Researcher: A leucine on a helix of the target, bacterial holo-[acyl-carrier-protein] synthase, sits cupped by side chains from a nanobody.

The target is: MGIDHCEVERVARTLERFGERFLRRVFTEEEVRYCLRFSSPAERLAARFAAKEATAKALGTGLSHGVGWKMIEVRREKGKEPRLYLSGRAAVIACERGIMRWHLAITHAGGLATAIVIGEGGWNSGSEREPAAKSEEEPTAGS

The starting nanobody is: EVQLVESGGGVVQPGGSLRLSCVASRIQSSTSFIAWYRQTPGNQRDWLATIFRSQTAYYADSVKGRFTVSRDNAKNTVYLQMNSLRPEDTALYYCRDGTSKYWGQGTLVTVSS

Backbone model:
Amino acid sequence: MGIDHCEVERVARTLERFGERFLRRVFTEEEVRYCLRFSSPAERLAARFAAKEATAKALGTGLSHGVGWKMIEVRREKGKEPRLYLSGRAAVIACERGIMRWHLAITHAGGLATAIVIGEGGWNSGSEREPAAKSEEEPTAGS
Amino acid sequence: EVQLVESGGGVVQPGGSLRLSCVASRIQSSTSFIAWYRQTPGNQRDWLATIFRSQTAYYADSVKGRFTVSRDNAKNTVYLQMNSLRPEDTALYYCRDGTSKYWGQGTLVTVSS
Repeated sequence: MGIDHCEVERVARTLERFGERFLRRVFTEEEVRYCLRFSSPAERLAARFAAKEATAKALGTGLSHGVGWKMIEVRREKGKEPRLYLSGRAAVIACERGIMRWHLAITHAGGLATAIVIGEGGWNSGSEREPAAKSEEEPTAGS
Repeated sequence: EVQLVESGGGVVQPGGSLRLSCVASRIQSSTSFIAWYRQTPGNQRDWLATIFRSQTAYYADSVKGRFTVSRDNAKNTVYLQMNSLRPEDTALYYCRDGTSKYWGQGTLVTVSS
């Protein structure tokens, strides 16, 4: 699991200073096109920034060890919840950790964007119950 | 506080062309990006295009290929060239600085036979 915050004003100032260079370095084309649809793109960009940071924490790598910003993509269809899509090194690490499904929640209020990320899985084989920690403690019918 | 003023709207026949202008009320090239929107009665404003100081531009799918945004940084002016206009392009058109929360009065475009 990972959680992170991002100040909307910081993203707005970075956009002002670096323009599309910042966008191209951190966000996918799809993320940029989506956020530019809104009157305050900095809010939605800050939320995606926080989601990328939170996902990197959930992977245990941070945005390092070959895990790049664009390898963690937030996609959202109109009227639907946001979803995570991983690629490249980020996807490989998720697979190695047995993460099969991602859950994402985003909010932005009071000049702050917050993202919570949960990686579901960790038991690719034999997981038919509610695992807590070690699988060998819950081999029989569980709760 | 920088305000952008839209102009160049008018009445045009289907298939026609029109160029809108977006001019800063004061001389300054203050923002990294400026965006065009439009609004029909009873609907929310729809994003059309965004242009950066670098001239890089992004377009909504609904207008890609028909509309072109361009920017003259020396004049603090952004243009929206609208070609192959259709009746459904009839709307009030706005430009906005990407960091501003304010909307101008807009410029009306009417496409009718």

How do they meet?

Modeller: The structures here are computed, and every effect on binding is a prediction rather than a measurement. Numbering runs sequentially along each chain, without an antibody scheme. That leucine, the target's Leu36, meets the binder's framework Trp47 and CDR2 residues Thr50 and Tyr58. The binder's Phe33 and Phe52 cover the stretch around the target's Leu15, Gly19 and Leu23, while its Ser54 hydrogen-bonds to the target's Glu20. Each step mutates the incumbent, the best design so far, and is judged against it.

Researcher: Should mutating the binder's phenylalanine 52 to histidine be avoided?

Modeller: Yes, predicted binding drops sharply. Phe52 lies against the target's Gly19, Glu20 and Leu23, and with histidine no reliable complex emerges. Glycine leaves the helix surface open to a flat, greasy ring, which a smaller, more polar ring probably covers poorly. The starting design stays.

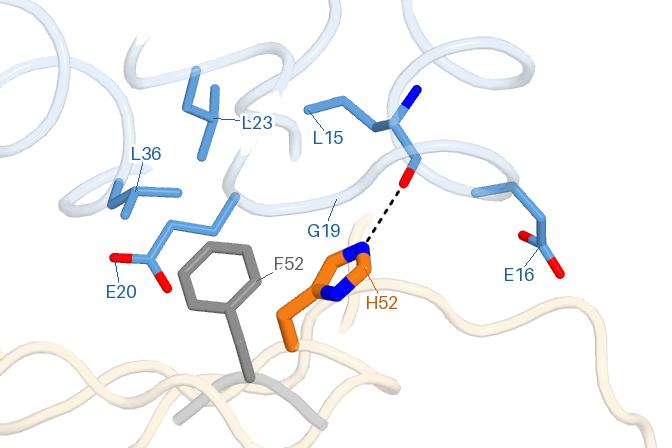
Phenylalanine 52 to histidine near the target's Gly19, Glu20 and Leu23, with the old side chain gray, the new one orange and target residues blue. Only one of the repeated predictions is pictured each time, with dashes for its possible hydrogen bonds; the text counts only contacts that most of the models share.

Researcher: Suppose I claim that phenylalanine 52 to serine with tyrosine 58 to phenylalanine would impair recognition. True?

Modeller: True, predicted recognition is badly impaired. In the incumbent, Tyr58 rests against the target's Glu29, Val32 and Leu36, but this variant cannot be placed with confidence. Losing the ring at 52 could suffice, so the cost of removing the tyrosine hydroxyl is unknown.

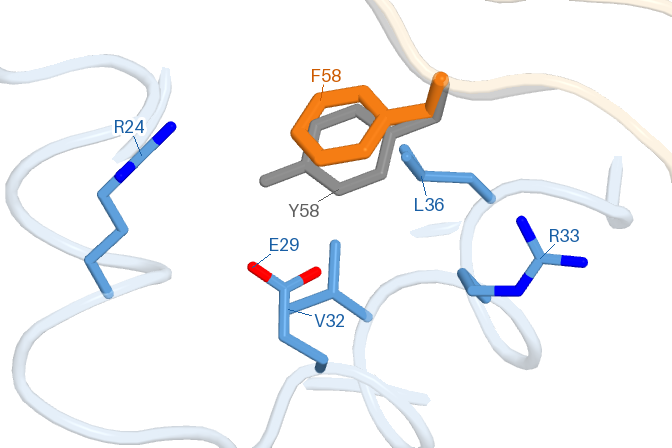
Tyrosine 58 to phenylalanine, overlaid on the earlier pose, near the target's Glu29, Val32 and Leu36.

Researcher: What happens with serine 32 to tyrosine and tyrosine 58 to asparagine?

Modeller: Predicted binding gets much weaker, with no dependable pose. Ser32, in CDR1, only grazes the target's Leu15, Glu16 and Gly19. Tyrosine might crowd that helix, while asparagine gives up a broad ring beside the target's Leu36. Either could be responsible, and neither is kept.

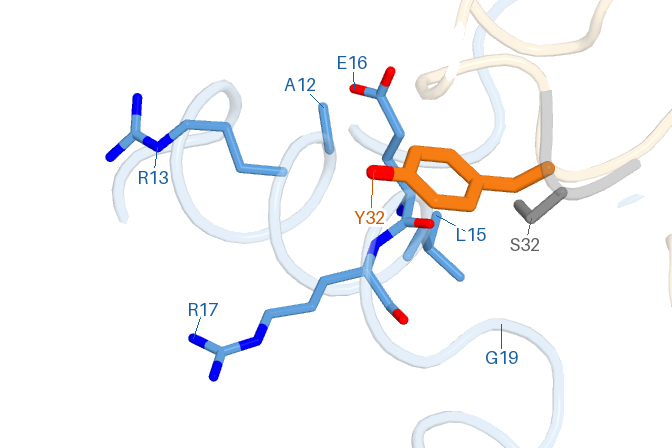
Serine 32 to tyrosine, overlaid on the earlier pose, near the target's Leu15, Glu16 and Gly19.

Researcher: Should we avoid glycine 98 to isoleucine with serine 100 to arginine?

Modeller: No, the pair boosts predicted binding. Both sit in CDR3. Gly98 only brushed the target's Ser39 and Pro41, and Ser100 made no lasting contact. Now Ile98 lies against Pro41, and Arg100 forms a salt bridge with the target's Glu16. The pose shifts, bringing the binder's Phe33 onto the target's Gly19, Glu20 and Leu23 and moving its Lys64 away from the like-charged target Arg33. Nonpolar contact and charge pairing may both help. This becomes the incumbent.

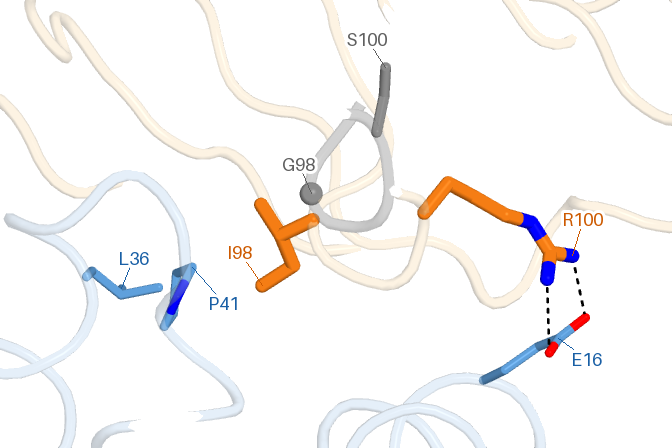
Glycine 98 to isoleucine and serine 100 to arginine, with the target's Glu16, Leu36 and Pro41.

Researcher: Phenylalanine 52 to valine, threonine 56 to lysine, tyrosine 58 to valine and arginine 96 to methionine would together impair recognition. True?

Modeller: True, and the predicted loss is large. Val52 keeps the target's Glu20 but loses Leu23 and Leu36. Val58 reaches only Leu36, whereas tyrosine also met Val32 and Arg33 and hydrogen-bonded to Glu29. Lys56 trades a hydrogen bond to the target's Arg24 for a salt bridge with Glu29, and Met96 touches the target's Ser39 without arginine's bond to its backbone. The new charge pair apparently cannot repay these losses.

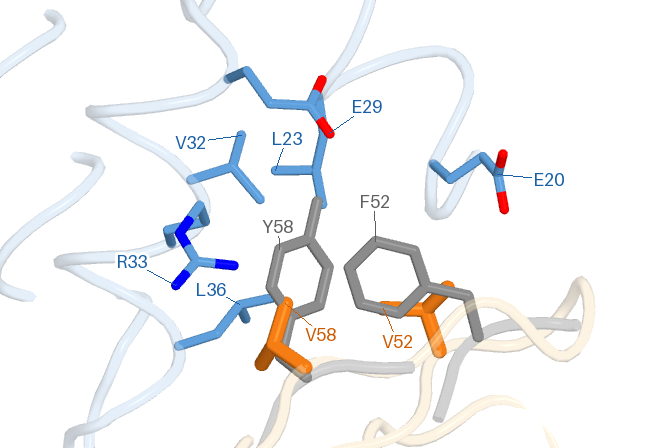
Tyrosine 58 to valine and phenylalanine 52 to valine, with the target's Glu20, Leu23, Val32 and Leu36.

Researcher: What if we take phenylalanine 33 to serine, tyrosine 58 to tryptophan, threonine 99 to lysine and arginine 100 to lysine?

Modeller: Predicted binding is far weaker. Ser33 loses the ring's contacts, while Trp58 covers the same target residues as tyrosine without bonding to Glu29. Position 99 leaves the target's Leu15 and takes over the Glu16 salt bridge from position 100. The pose moves, and the binder's Trp47 loses its hydrogen bond to the target's Leu36 backbone. No single mutation can be blamed, and the incumbent stands.

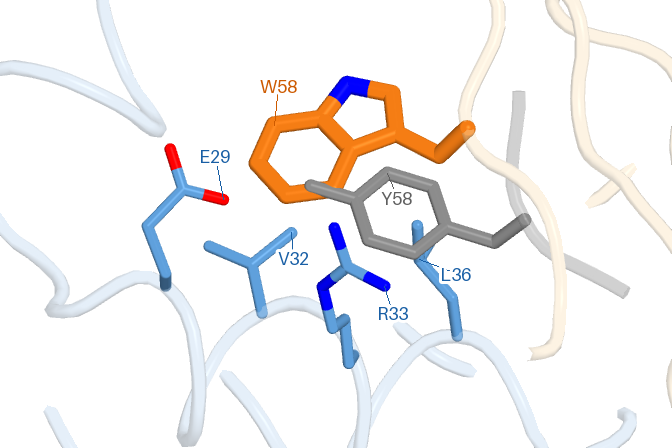
Tyrosine 58 to tryptophan, with the target's Glu29, Val32, Arg33 and Leu36.

Researcher: Should we avoid combining phenylalanine 52 to serine, threonine 56 to serine, tyrosine 58 to histidine and threonine 99 to tyrosine?

Modeller: Yes, expected binding falls steeply. No trustworthy pose remains to show what replaces the CDR2 contacts, or Thr99's contact with the target's Leu15. Removing Phe52 is again a plausible cause, which leaves the other mutations unjudged.

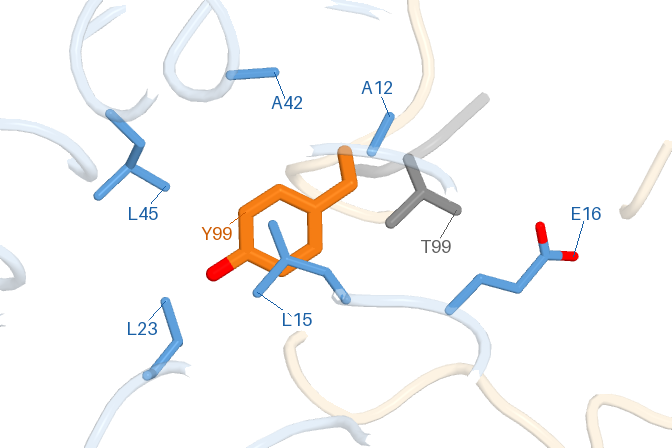
Threonine 99 to tyrosine, near the target's Ala12, Leu15 and Glu16.

Researcher: Phenylalanine 33 to methionine with threonine 99 to aspartate would impair recognition. True?

Modeller: True, the prediction is worse. Met33 retains only the target's Leu15, giving up Gly19, Glu20 and Leu23. Asp99 leaves Leu15 for the target's Glu16, putting two acids together, which is probably unfavorable. The pair is dropped.

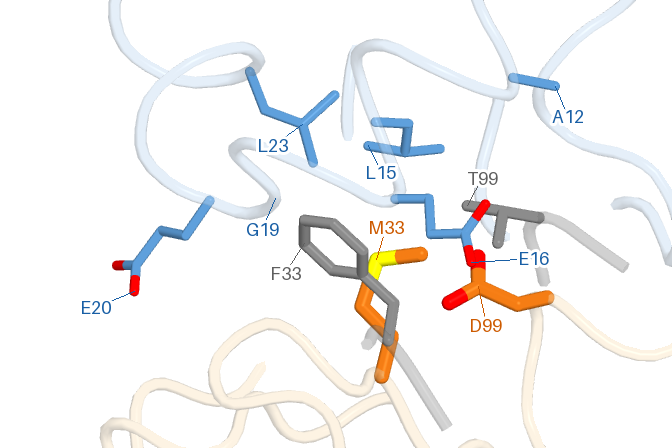
Phenylalanine 33 to methionine and threonine 99 to aspartate, with the target's Leu15, Glu16 and Gly19.

Researcher: What happens with phenylalanine 33 to tyrosine and arginine 100 to lysine?

Modeller: Nothing really; predicted binding is roughly unchanged. Tyr33 still covers the target's Leu15, Gly19 and Leu23 and adds hydrogen bonding to that stretch of backbone, while Lys100 preserves the Glu16 salt bridge. The binder's Thr56 loses its bond to the target's Arg24. Extra hydrogen bonds need not bring a net gain, and the incumbent stays.

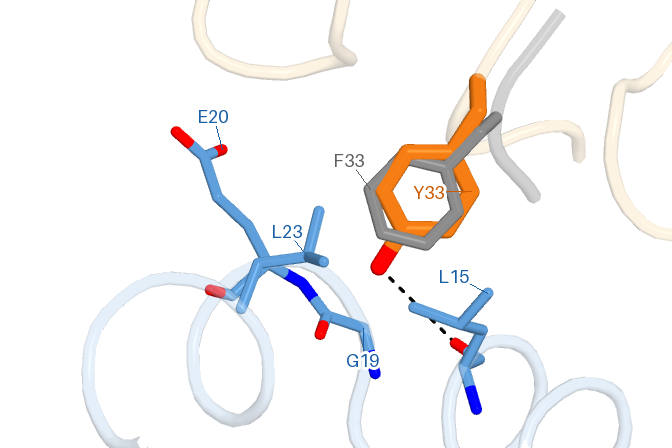
Phenylalanine 33 to tyrosine, with the target's Leu15, Gly19, Glu20 and Leu23.

Researcher: Should threonine 31 to lysine, phenylalanine 33 to tyrosine, threonine 56 to proline and isoleucine 98 to leucine be avoided?

Modeller: As a set, yes: predicted binding drops heavily, and the placement is uncertain. Tyr33 was tolerated before, so suspicion falls elsewhere. Proline removes the hydroxyl that bonded to the target's Arg24 and may distort CDR2, leucine reshapes the contact with the target's Pro41, and lysine adds charge at a position that made no stable contact.

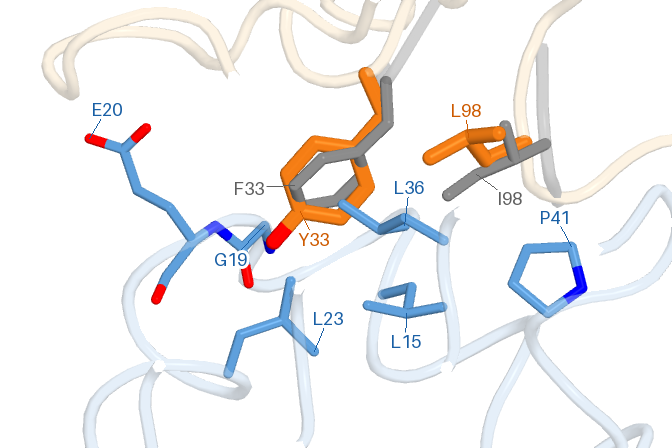
Phenylalanine 33 to tyrosine and isoleucine 98 to leucine, near the target's Leu15, Leu23 and Pro41.

Researcher: Threonine 56 to valine alone would impair recognition. True?

Modeller: True, recognition is predicted to suffer. Valine has threonine's shape without its hydroxyl, and it rests against the target's Glu20 instead of bonding to Arg24. The binder's Trp47 also loses its bond to the target's Leu36 backbone. In this setting, the new contact seems not to compensate, so threonine stays.

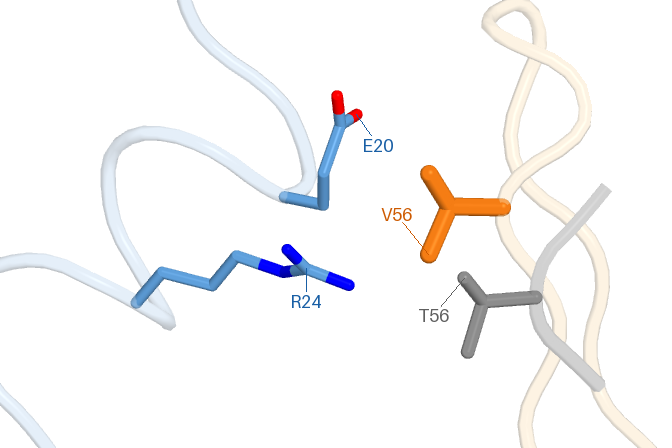
Threonine 56 to valine, with the target's Glu20 and Arg24.

Researcher: What happens with serine 54 to valine?

Modeller: Predicted binding gets weaker. Serine hydrogen-bonds to the target's Glu20, whereas valine merely skims it, and the binder's Phe33 slips off Glu20 and Leu23. That carboxylate probably favors a hydroxyl partner here, so serine is retained.

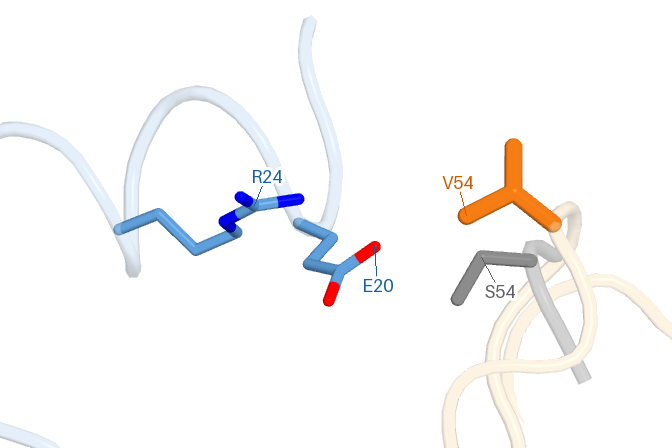
Serine 54 to valine, with the target's Glu20 and Arg24.

Researcher: Should threonine 31 to glutamine be avoided?

Modeller: No, it improves predicted binding, though the contacts don't explain why. Neither side chain holds a persistent contact with the target. The binder's Thr56 even loses its bond to the target's Arg24, and its Tyr58 loses contact with Val32. Gln31 joins the incumbent.

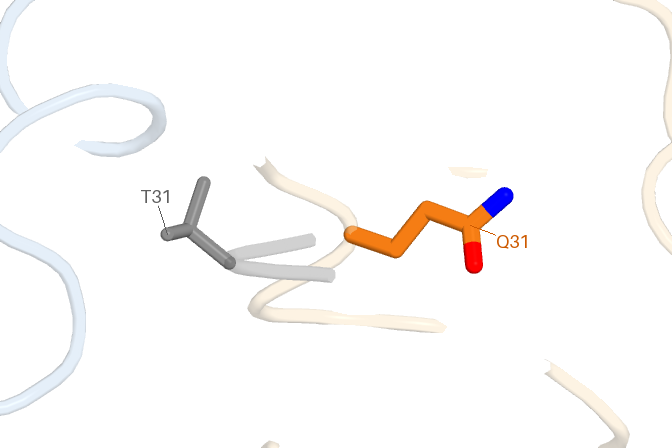
Threonine 31 to glutamine, with the old binder overlaid on the new pose and no target residue close enough to draw.

Researcher: Phenylalanine 33 to glycine, serine 54 to threonine, threonine 56 to valine and threonine 99 to isoleucine would impair recognition. True?

Modeller: Not true; predicted recognition improves. Gly33 gives up the ring's contacts, but the binder's Gln31 now makes a backbone-to-backbone hydrogen bond with the target's Glu16 and lies against Arg17 and Phe18. Removing the ring may let CDR1 settle closer, although serine at 33 brought no such gain in different company. Thr54 keeps the hydrogen bond to the target's Glu20 and also nestles against it, as does Val56. Ile99 offers a greasier side chain to the target's Ala12, Leu15 and Glu16, which threonine already touched.

Valine at 56 hurt earlier, but here the Arg24 bond is already gone, so it may cost less. All four mutations enter the incumbent, and they share the credit.

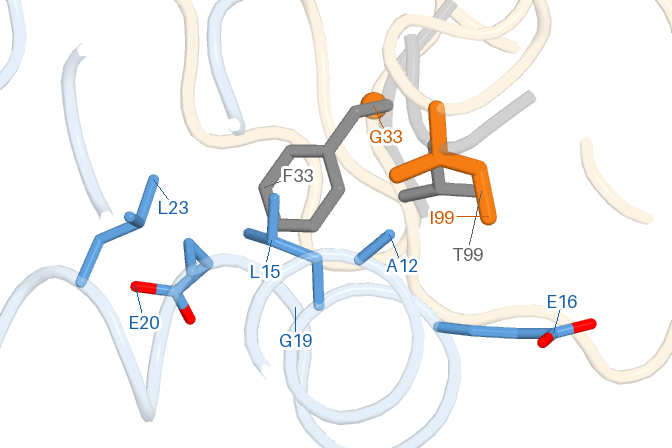
Threonine 99 to isoleucine and phenylalanine 33 to glycine, with the target's Ala12, Leu15, Glu16 and Gly19.

Researcher: What happens with glutamine 31 to aspartate, serine 32 to glycine, phenylalanine 52 to proline and arginine 96 to serine?

Modeller: Predicted binding gets much weaker, and no convincing complex forms. In the incumbent, Gln31 and Ser32 bond to the backbone of the target's Glu16 and Leu15, Phe52 covers Gly19 and Leu23, and Arg96 holds the Ser39 backbone. The mutations disturb all of these places and put an acid near Glu16, so there are several possible causes. The incumbent stands.

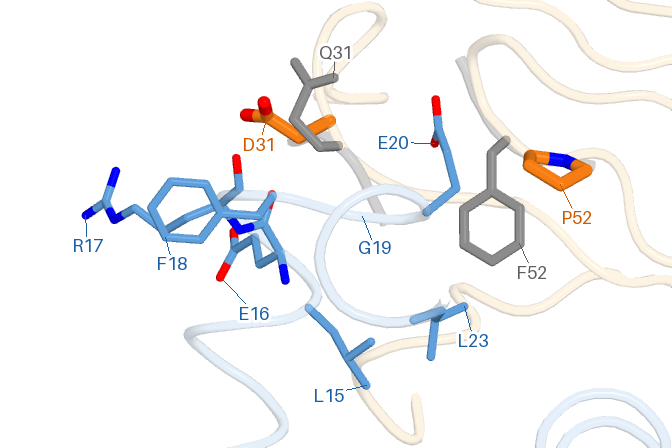
Glutamine 31 to aspartate and phenylalanine 52 to proline, near the target's Glu16, Arg17, Gly19 and Leu23.

Researcher: Which design comes out best overall?

Modeller: The one carrying Gln31, Gly33, Thr54, Val56, Ile98, Ile99 and Arg100. Its predicted binding is far better than the start's, and its modelled interface is confident.

Its sequence is: EVQLVESGGGVVQPGGSLRLSCVASRIQSSQSGIAWYRQTPGNQRDWLATIFRTQVAYYADSVKGRFTVSRDNAKNTVYLQMNSLRPEDTALYYCRDIIRKYWGQGTLVTVSS

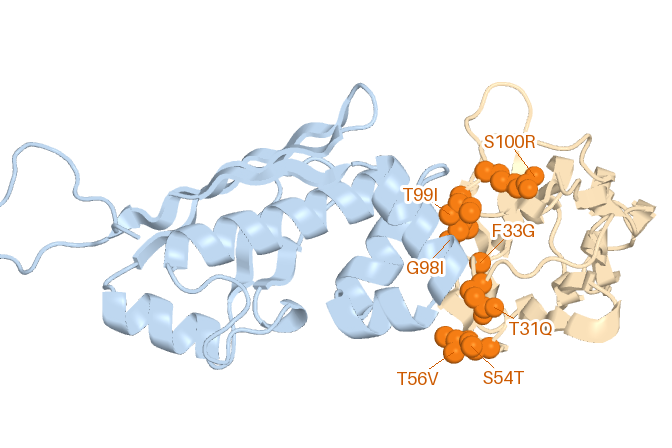
The whole final complex, with the target pale blue, the binder pale orange and side chains that differ from the start as orange spheres.

Researcher: So what does this target want from a binder?

Modeller: The predictions favor phenylalanine at binder position 52, over the target's Gly19 and Leu23, and Trp47, Thr50 and Tyr58 around the target's Leu36. Every design replacing Phe52 or Tyr58 fares much worse, though only position 52 is tested alone. They favor a hydroxyl at 54 for the target's Glu20, Arg96 for its Ser39 backbone, and nonpolar side chains at 98 and 99 for its Pro41 and Leu15. In CDR1, the best design pairs Gln31 and Ser32 with the target's backbone and has glycine at 33. Arg100 arrives with a gain, but its salt bridge is not among the final contacts.

The predictions argue against shrinking the CDR2 rings, removing the hydroxyl at 54 and, less certainly, placing acids near the target's Glu16. Positions 33 and 56 appear to depend on their neighbors, so they are best judged in combination.